# Changes to a nanobody against a MobA-like NTP transferase domain-containing protein

Our target is a bacterial MobA-like NTP transferase domain-containing protein: MQRIAALVLAGGLSRRLGYPKQLVELCGKPALQWVLDAVQRTSLEPRVLVLNPDVARSRALETEGFIVVVNERAGEGQSTSIRAGLAVLPDDVDAVVFFLGDQPFVNPAVAALLVDRFRATRAAIVRPRYADGPGHPILIARRLFPELLALEGDTGARPVLARHRDEIVTCDVPERSIPLDLDTPEDIERARQLCREQCHEP

Our starting binder is this nanobody, numbered sequentially along the chain: EVQLVESGGGLVQPGRSLTLSCAASGFTVSTNFMGWYRQAPGKQRELVAAILEGETYYADSVKGRFTISRDNAKNSIYLQMNSLRPEDTALYYCAAFVKRDAEMYWGQGTQVTVSS

Every structure here, and every verdict on whether a change helps or harms binding, comes from computation rather than measurement.

1. We begin with F97W in the binder's CDR3, and this variant ranks worse than the start. Phe97 rests against the target's Arg83, Ala87 and Leu149. With tryptophan there, the model cannot place the binder reliably, perhaps because the double ring fits this surface less well. The start remains our parent sequence, the one on which the next change is made.

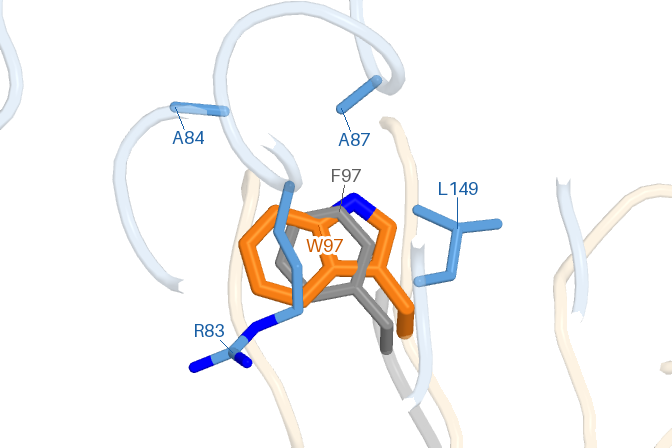
F97W beside target Arg83, Ala84, Ala87 and Leu149, with the old side chain in gray, the new one in orange and target residues in blue. Only one of the repeated predictions is pictured each time, with dashes for its possible hydrogen bonds; the text counts only contacts that most of the models share.

2. E103T, also in CDR3, is expected to reduce affinity. Glu103 forms a salt bridge with the target's Arg73, which a short, neutral threonine cannot do. Losing that pair is the likely cost, although the variant's pose is too uncertain to inspect. We keep the glutamate.

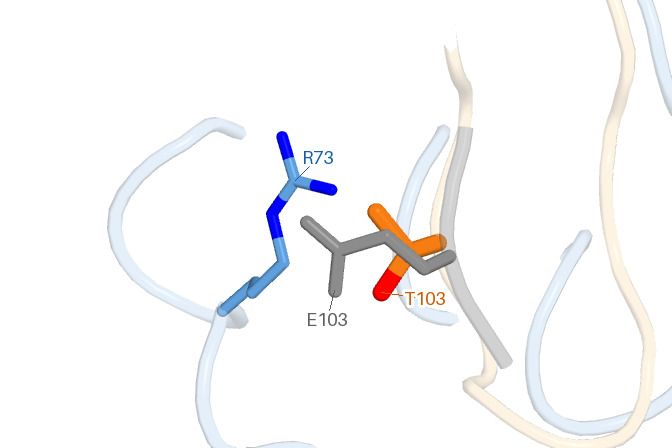
E103T with target Arg73.

3. Moving to CDR2, Y57R gives a variant that is less likely to bind, by the model. Tyr57 lies against the target's Glu147 and Arg163 and hydrogen bonds to the latter. No dependable pose emerges for the variant, but we can suspect that it misses the ring, or that its new positive charge is unwelcome near Arg163. The parent sequence stands.

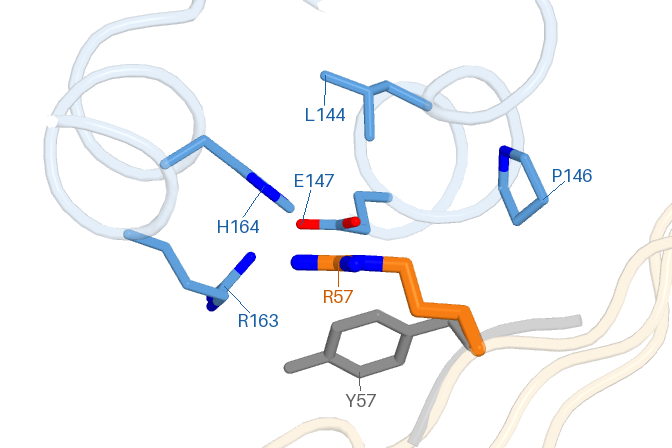
Y57R laid onto the earlier design's pose, near target Pro146, Glu147, Arg163 and His164.

4. G54E, in the same loop, ranks better than the parent sequence. Neither the glycine nor the new glutamate touches the target consistently in this comparison, so the contacts do not explain the gain. An effect on loop shape or overall charge is possible. We carry G54E forward.

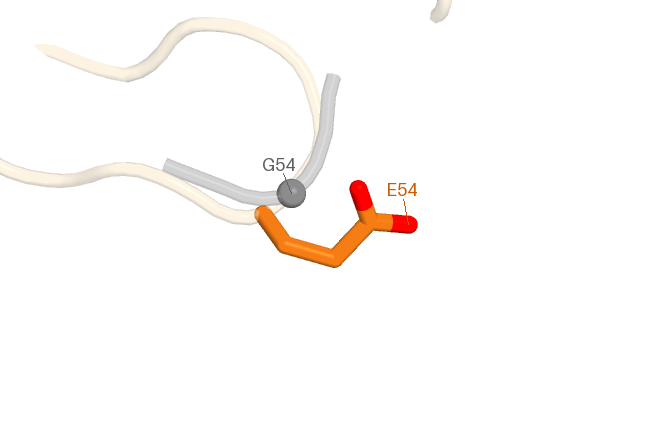
G54E, with no target residue close enough to be drawn.

5. Next door, E53L is expected to enhance affinity. Glu53 has mixed surroundings: it makes a salt bridge with the target's Arg142, but also sits near the negative charge of the target's Asp91. Leucine gives up the bridge and packs against Asp91. Relief from repulsion, together with that packing, seems to outweigh the lost pair, and Leu53 joins the parent sequence.

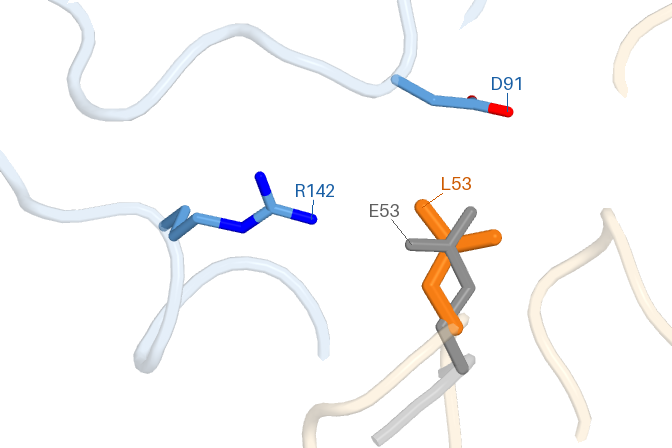
E53L with target Asp91 and Arg142.

6. Back in CDR3, the K99M variant is predicted to bind far more weakly. Lys99 both leans on the target's Ala87 and forms a salt bridge with its Asp91. Methionine offers a similarly long side chain without the charge, and the model no longer settles on a pose. That points to the charge as the important feature, so lysine stays.

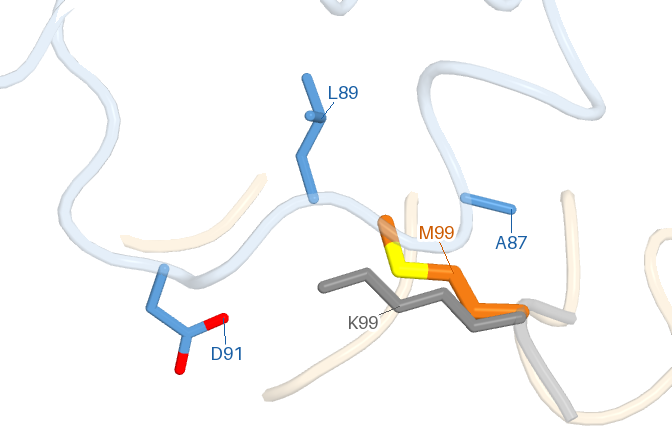
K99M with target Ala87, Leu89 and Asp91.

7. With A59Y in CDR2, we get a variant that ranks worse. Ala59 only grazes the target's Arg163, and the much larger tyrosine finds no lasting contact at all. The extra bulk gains nothing visible, though the contacts give no clear reason for the drop. We leave this change behind.

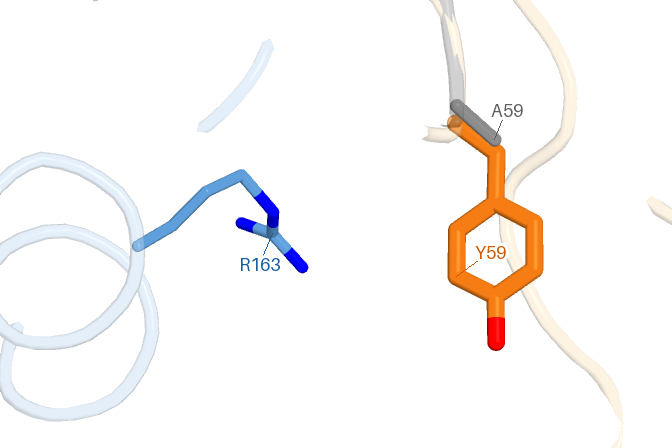
A59Y with target Arg163.

8. The CDR3 variant A102L is expected to be a stronger binder. Ala102 has no regular partner on the target, whereas leucine reaches the target's Ala84. Elsewhere, the binder's Leu52 picks up a contact with the target's Leu149. A longer nonpolar side chain covering a small nonpolar residue on a helix is a plausible source of the gain, and we adopt it.

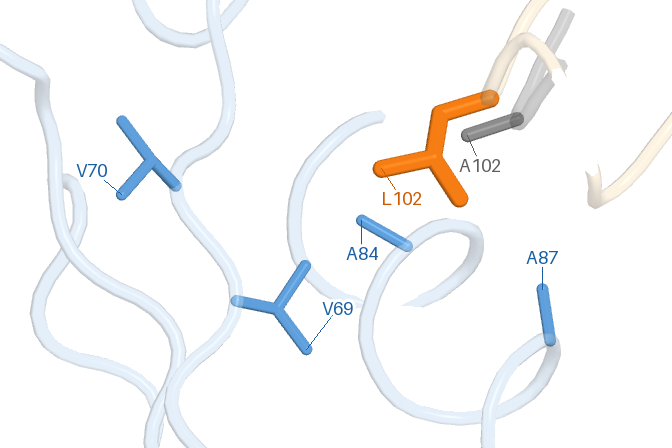
A102L with target Val69, Val70, Ala84 and Ala87.

9. Now two CDR2 changes come together, L53F and E55H, and the variant ranks far worse. Phe53 keeps the contact with the target's Asp91 and adds one with Arg142, while the binder's Leu52 gains the target's Phe145 and Pro146. His55 still lies against the target's Arg142, Arg143 and Pro146, but it lacks the salt bridge that Glu55 makes to Arg142 in the parent sequence. The added packing may fail to repay that lost charge pair, although we cannot separate the two changes. Neither is kept.

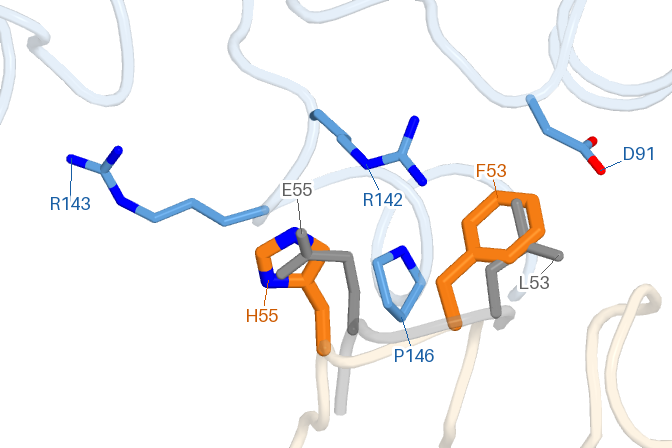
L53F and E55H with target Asp91, Arg142, Arg143 and Pro146.

10. F97E, in CDR3, is expected to reduce affinity sharply. You might imagine glutamate pairing with the target's Arg83, but the phenylalanine it replaces also covers the nonpolar Ala87 and Leu149. The variant yields no trustworthy pose. Presumably a charged group is a poor substitute for a ring on this partly hydrophobic patch, and we retain Phe97.

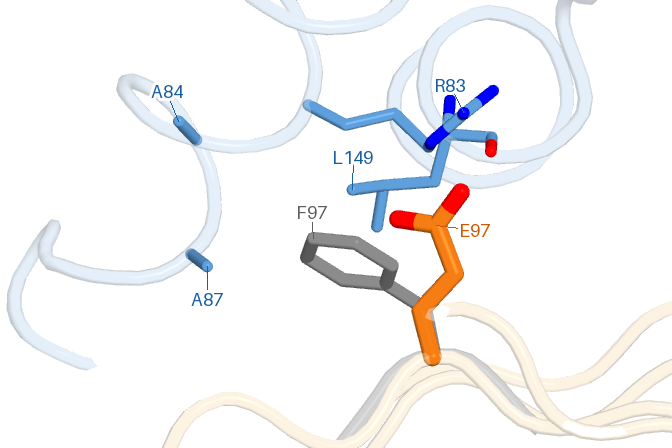
F97E laid onto the earlier design's pose, with target Arg83, Ala84, Ala87 and Leu149.

11. Combining T56I and Y57F in CDR2 gives a nanobody that is predicted to bind more tightly. Position 56 makes no persistent target contact before or after. Phe57 keeps the packing against the target's Glu147 and Arg163 and loses the hydrogen bond to Arg163. Set beside Y57R, this suggests that the ring matters more than the hydroxyl. We cannot tell which change brings the gain, and both enter the parent sequence.

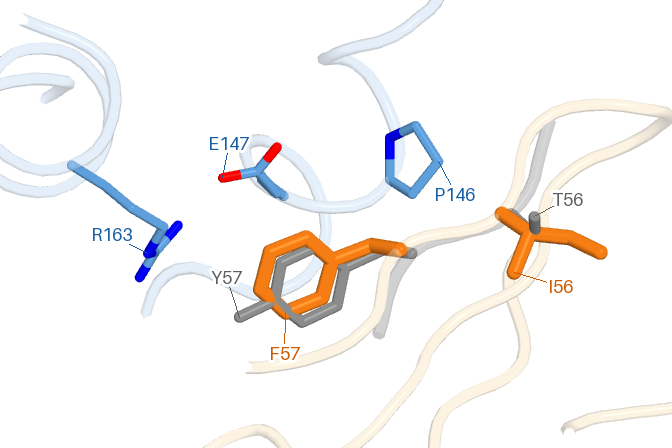
T56I and Y57F with target Pro146, Glu147 and Arg163.

12. F33G in CDR1, paired with M104R in CDR3, makes the nanobody much less likely to bind, by the model. Phe33 covers the target's Pro146, Leu149 and Ala150, while glycine scarcely reaches Leu149. Met104 packs against the target's Arg83. Arg104 instead puts a like charge near it, but also hydrogen bonds to the backbone of the target's Leu151 and forms a salt bridge with its Glu152. The binder's Ala50 and Leu52 gain contacts with Pro146 as well. The missing ring, the repulsion or both may outweigh these additions, and we discard the pair.

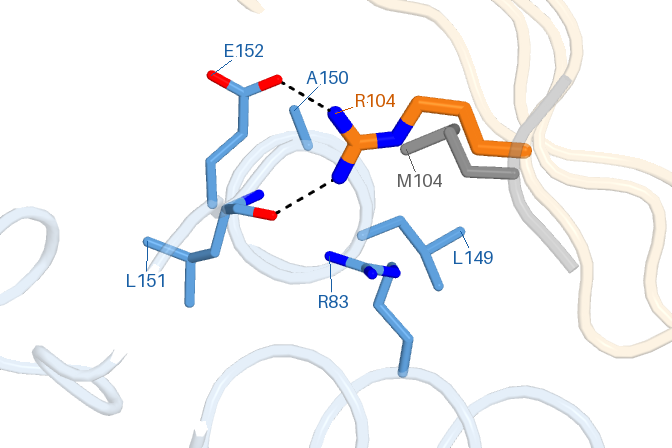
M104R with target Arg83, Leu149, Ala150, Leu151 and Glu152.

13. With F97V in CDR3, the variant is expected to be a much weaker binder. Valine still touches the target's Arg83 but loses Ala87 and Leu149, and the binder's Lys99 also loses its packing on Ala87. Being nonpolar is apparently not enough. Taking tryptophan, glutamate and valine together, we can infer that this site prefers both the size and the chemistry of phenylalanine, which stays.

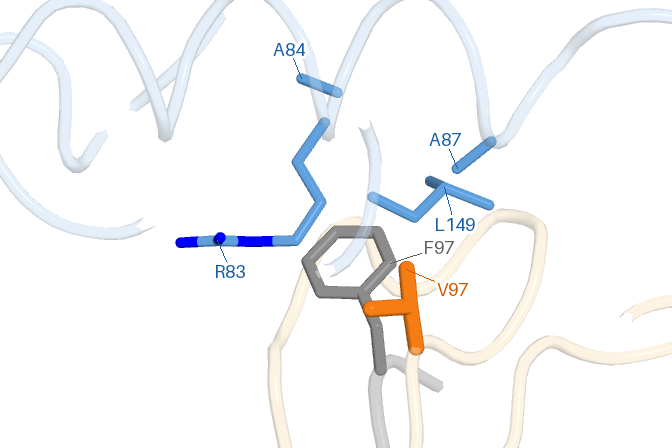
F97V with target Arg83, Ala84, Ala87 and Leu149.

14. L52Y, in CDR2, is expected to enhance affinity. In the parent sequence, Leu52 packs only against the target's Leu149. Tyrosine holds that contact and extends across Phe145 and Pro146. Its broad ring probably covers this nonpolar face of the helix more fully, and we take the change forward.

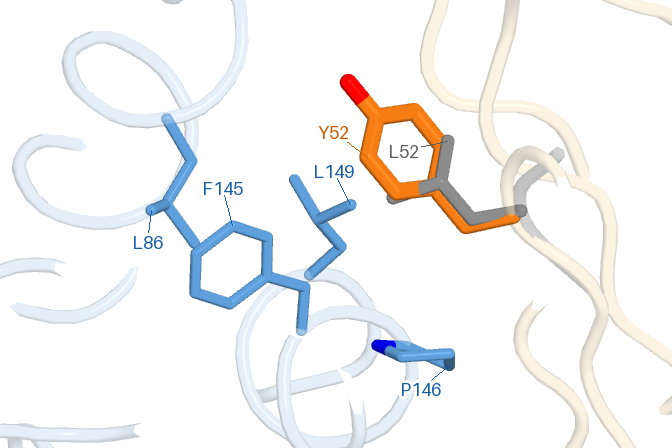
L52Y with target Leu86, Phe145, Pro146 and Leu149.

15. A50E in CDR2 together with E103R in CDR3 ranks far worse. Ala50 just brushes the target's Pro146, so glutamate would bring bulk and charge to a nonpolar spot. Glu103 packs against and pairs with the target's Arg73, so arginine would turn attraction into repulsion. Either could do the damage, and with no reliable pose these remain inferences. Both changes are dropped.

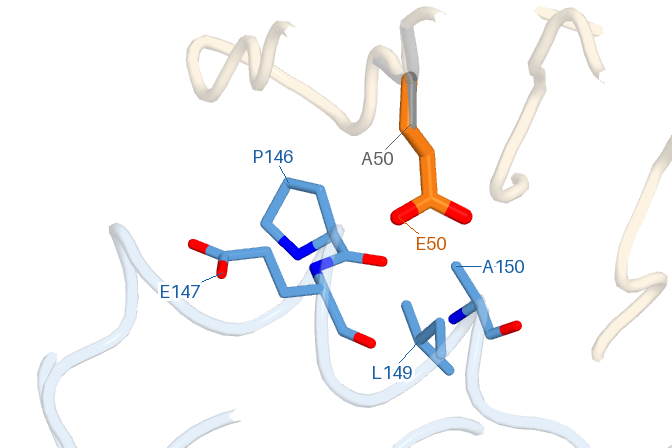
A50E laid onto the earlier design's pose, with target Pro146, Glu147, Leu149 and Ala150.

The best design overall is variant 14, which carries L52Y, E53L, G54E, T56I, Y57F and A102L: EVQLVESGGGLVQPGRSLTLSCAASGFTVSTNFMGWYRQAPGKQRELVAAIYLEEIFYADSVKGRFTISRDNAKNSIYLQMNSLRPEDTALYYCAAFVKRDLEMYWGQGTQVTVSS

It ranks far better than the start, and its interface is predicted with confidence. In this complex the binder's Glu54 forms a salt bridge with the target's Arg142, a contact not seen consistently when that change first comes in.

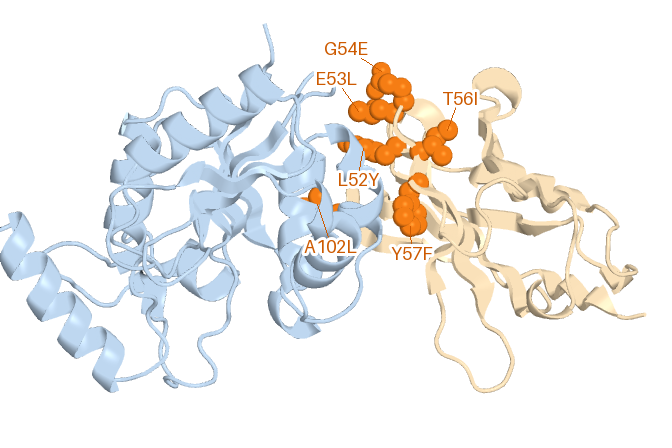
The whole final complex, with the target in pale blue, the binder in pale orange and the side chains that differ from the start as orange spheres.

So what does this target want from a binder? The predictions favor aromatic rings on its helices. The binder's Phe33 and Tyr52 between them cover the target's Phe145, Pro146, Leu149 and Ala150, Phe57 lies against its Glu147 and Arg163, and Phe97 sits on its Arg83 and Ala87. Nonpolar side chains extend this packing, with the binder's Leu102 on Ala84 and Met104 on Arg83. The framework takes part too, though no variant tests it: Tyr37 and Leu47 meet the target's Ala150, while Arg45 and Trp106 meet its Glu152.

Around that packing, the predictions favor complementary charges: the binder's Lys99 for the target's Asp91, Glu103 for its Arg73, and Glu54 and Glu55 for its Arg142. At binder position 53, beside Asp91, they prefer leucine to glutamate. They argue against enlarging, shrinking or charging Phe97, removing the charge at 99 or 103, and placing arginine at 57 or tyrosine at 59. On the less direct evidence of paired changes, they also favor keeping the ring at 33, the acid at 55 and a small side chain at 50, even when a variant offers new contacts in exchange.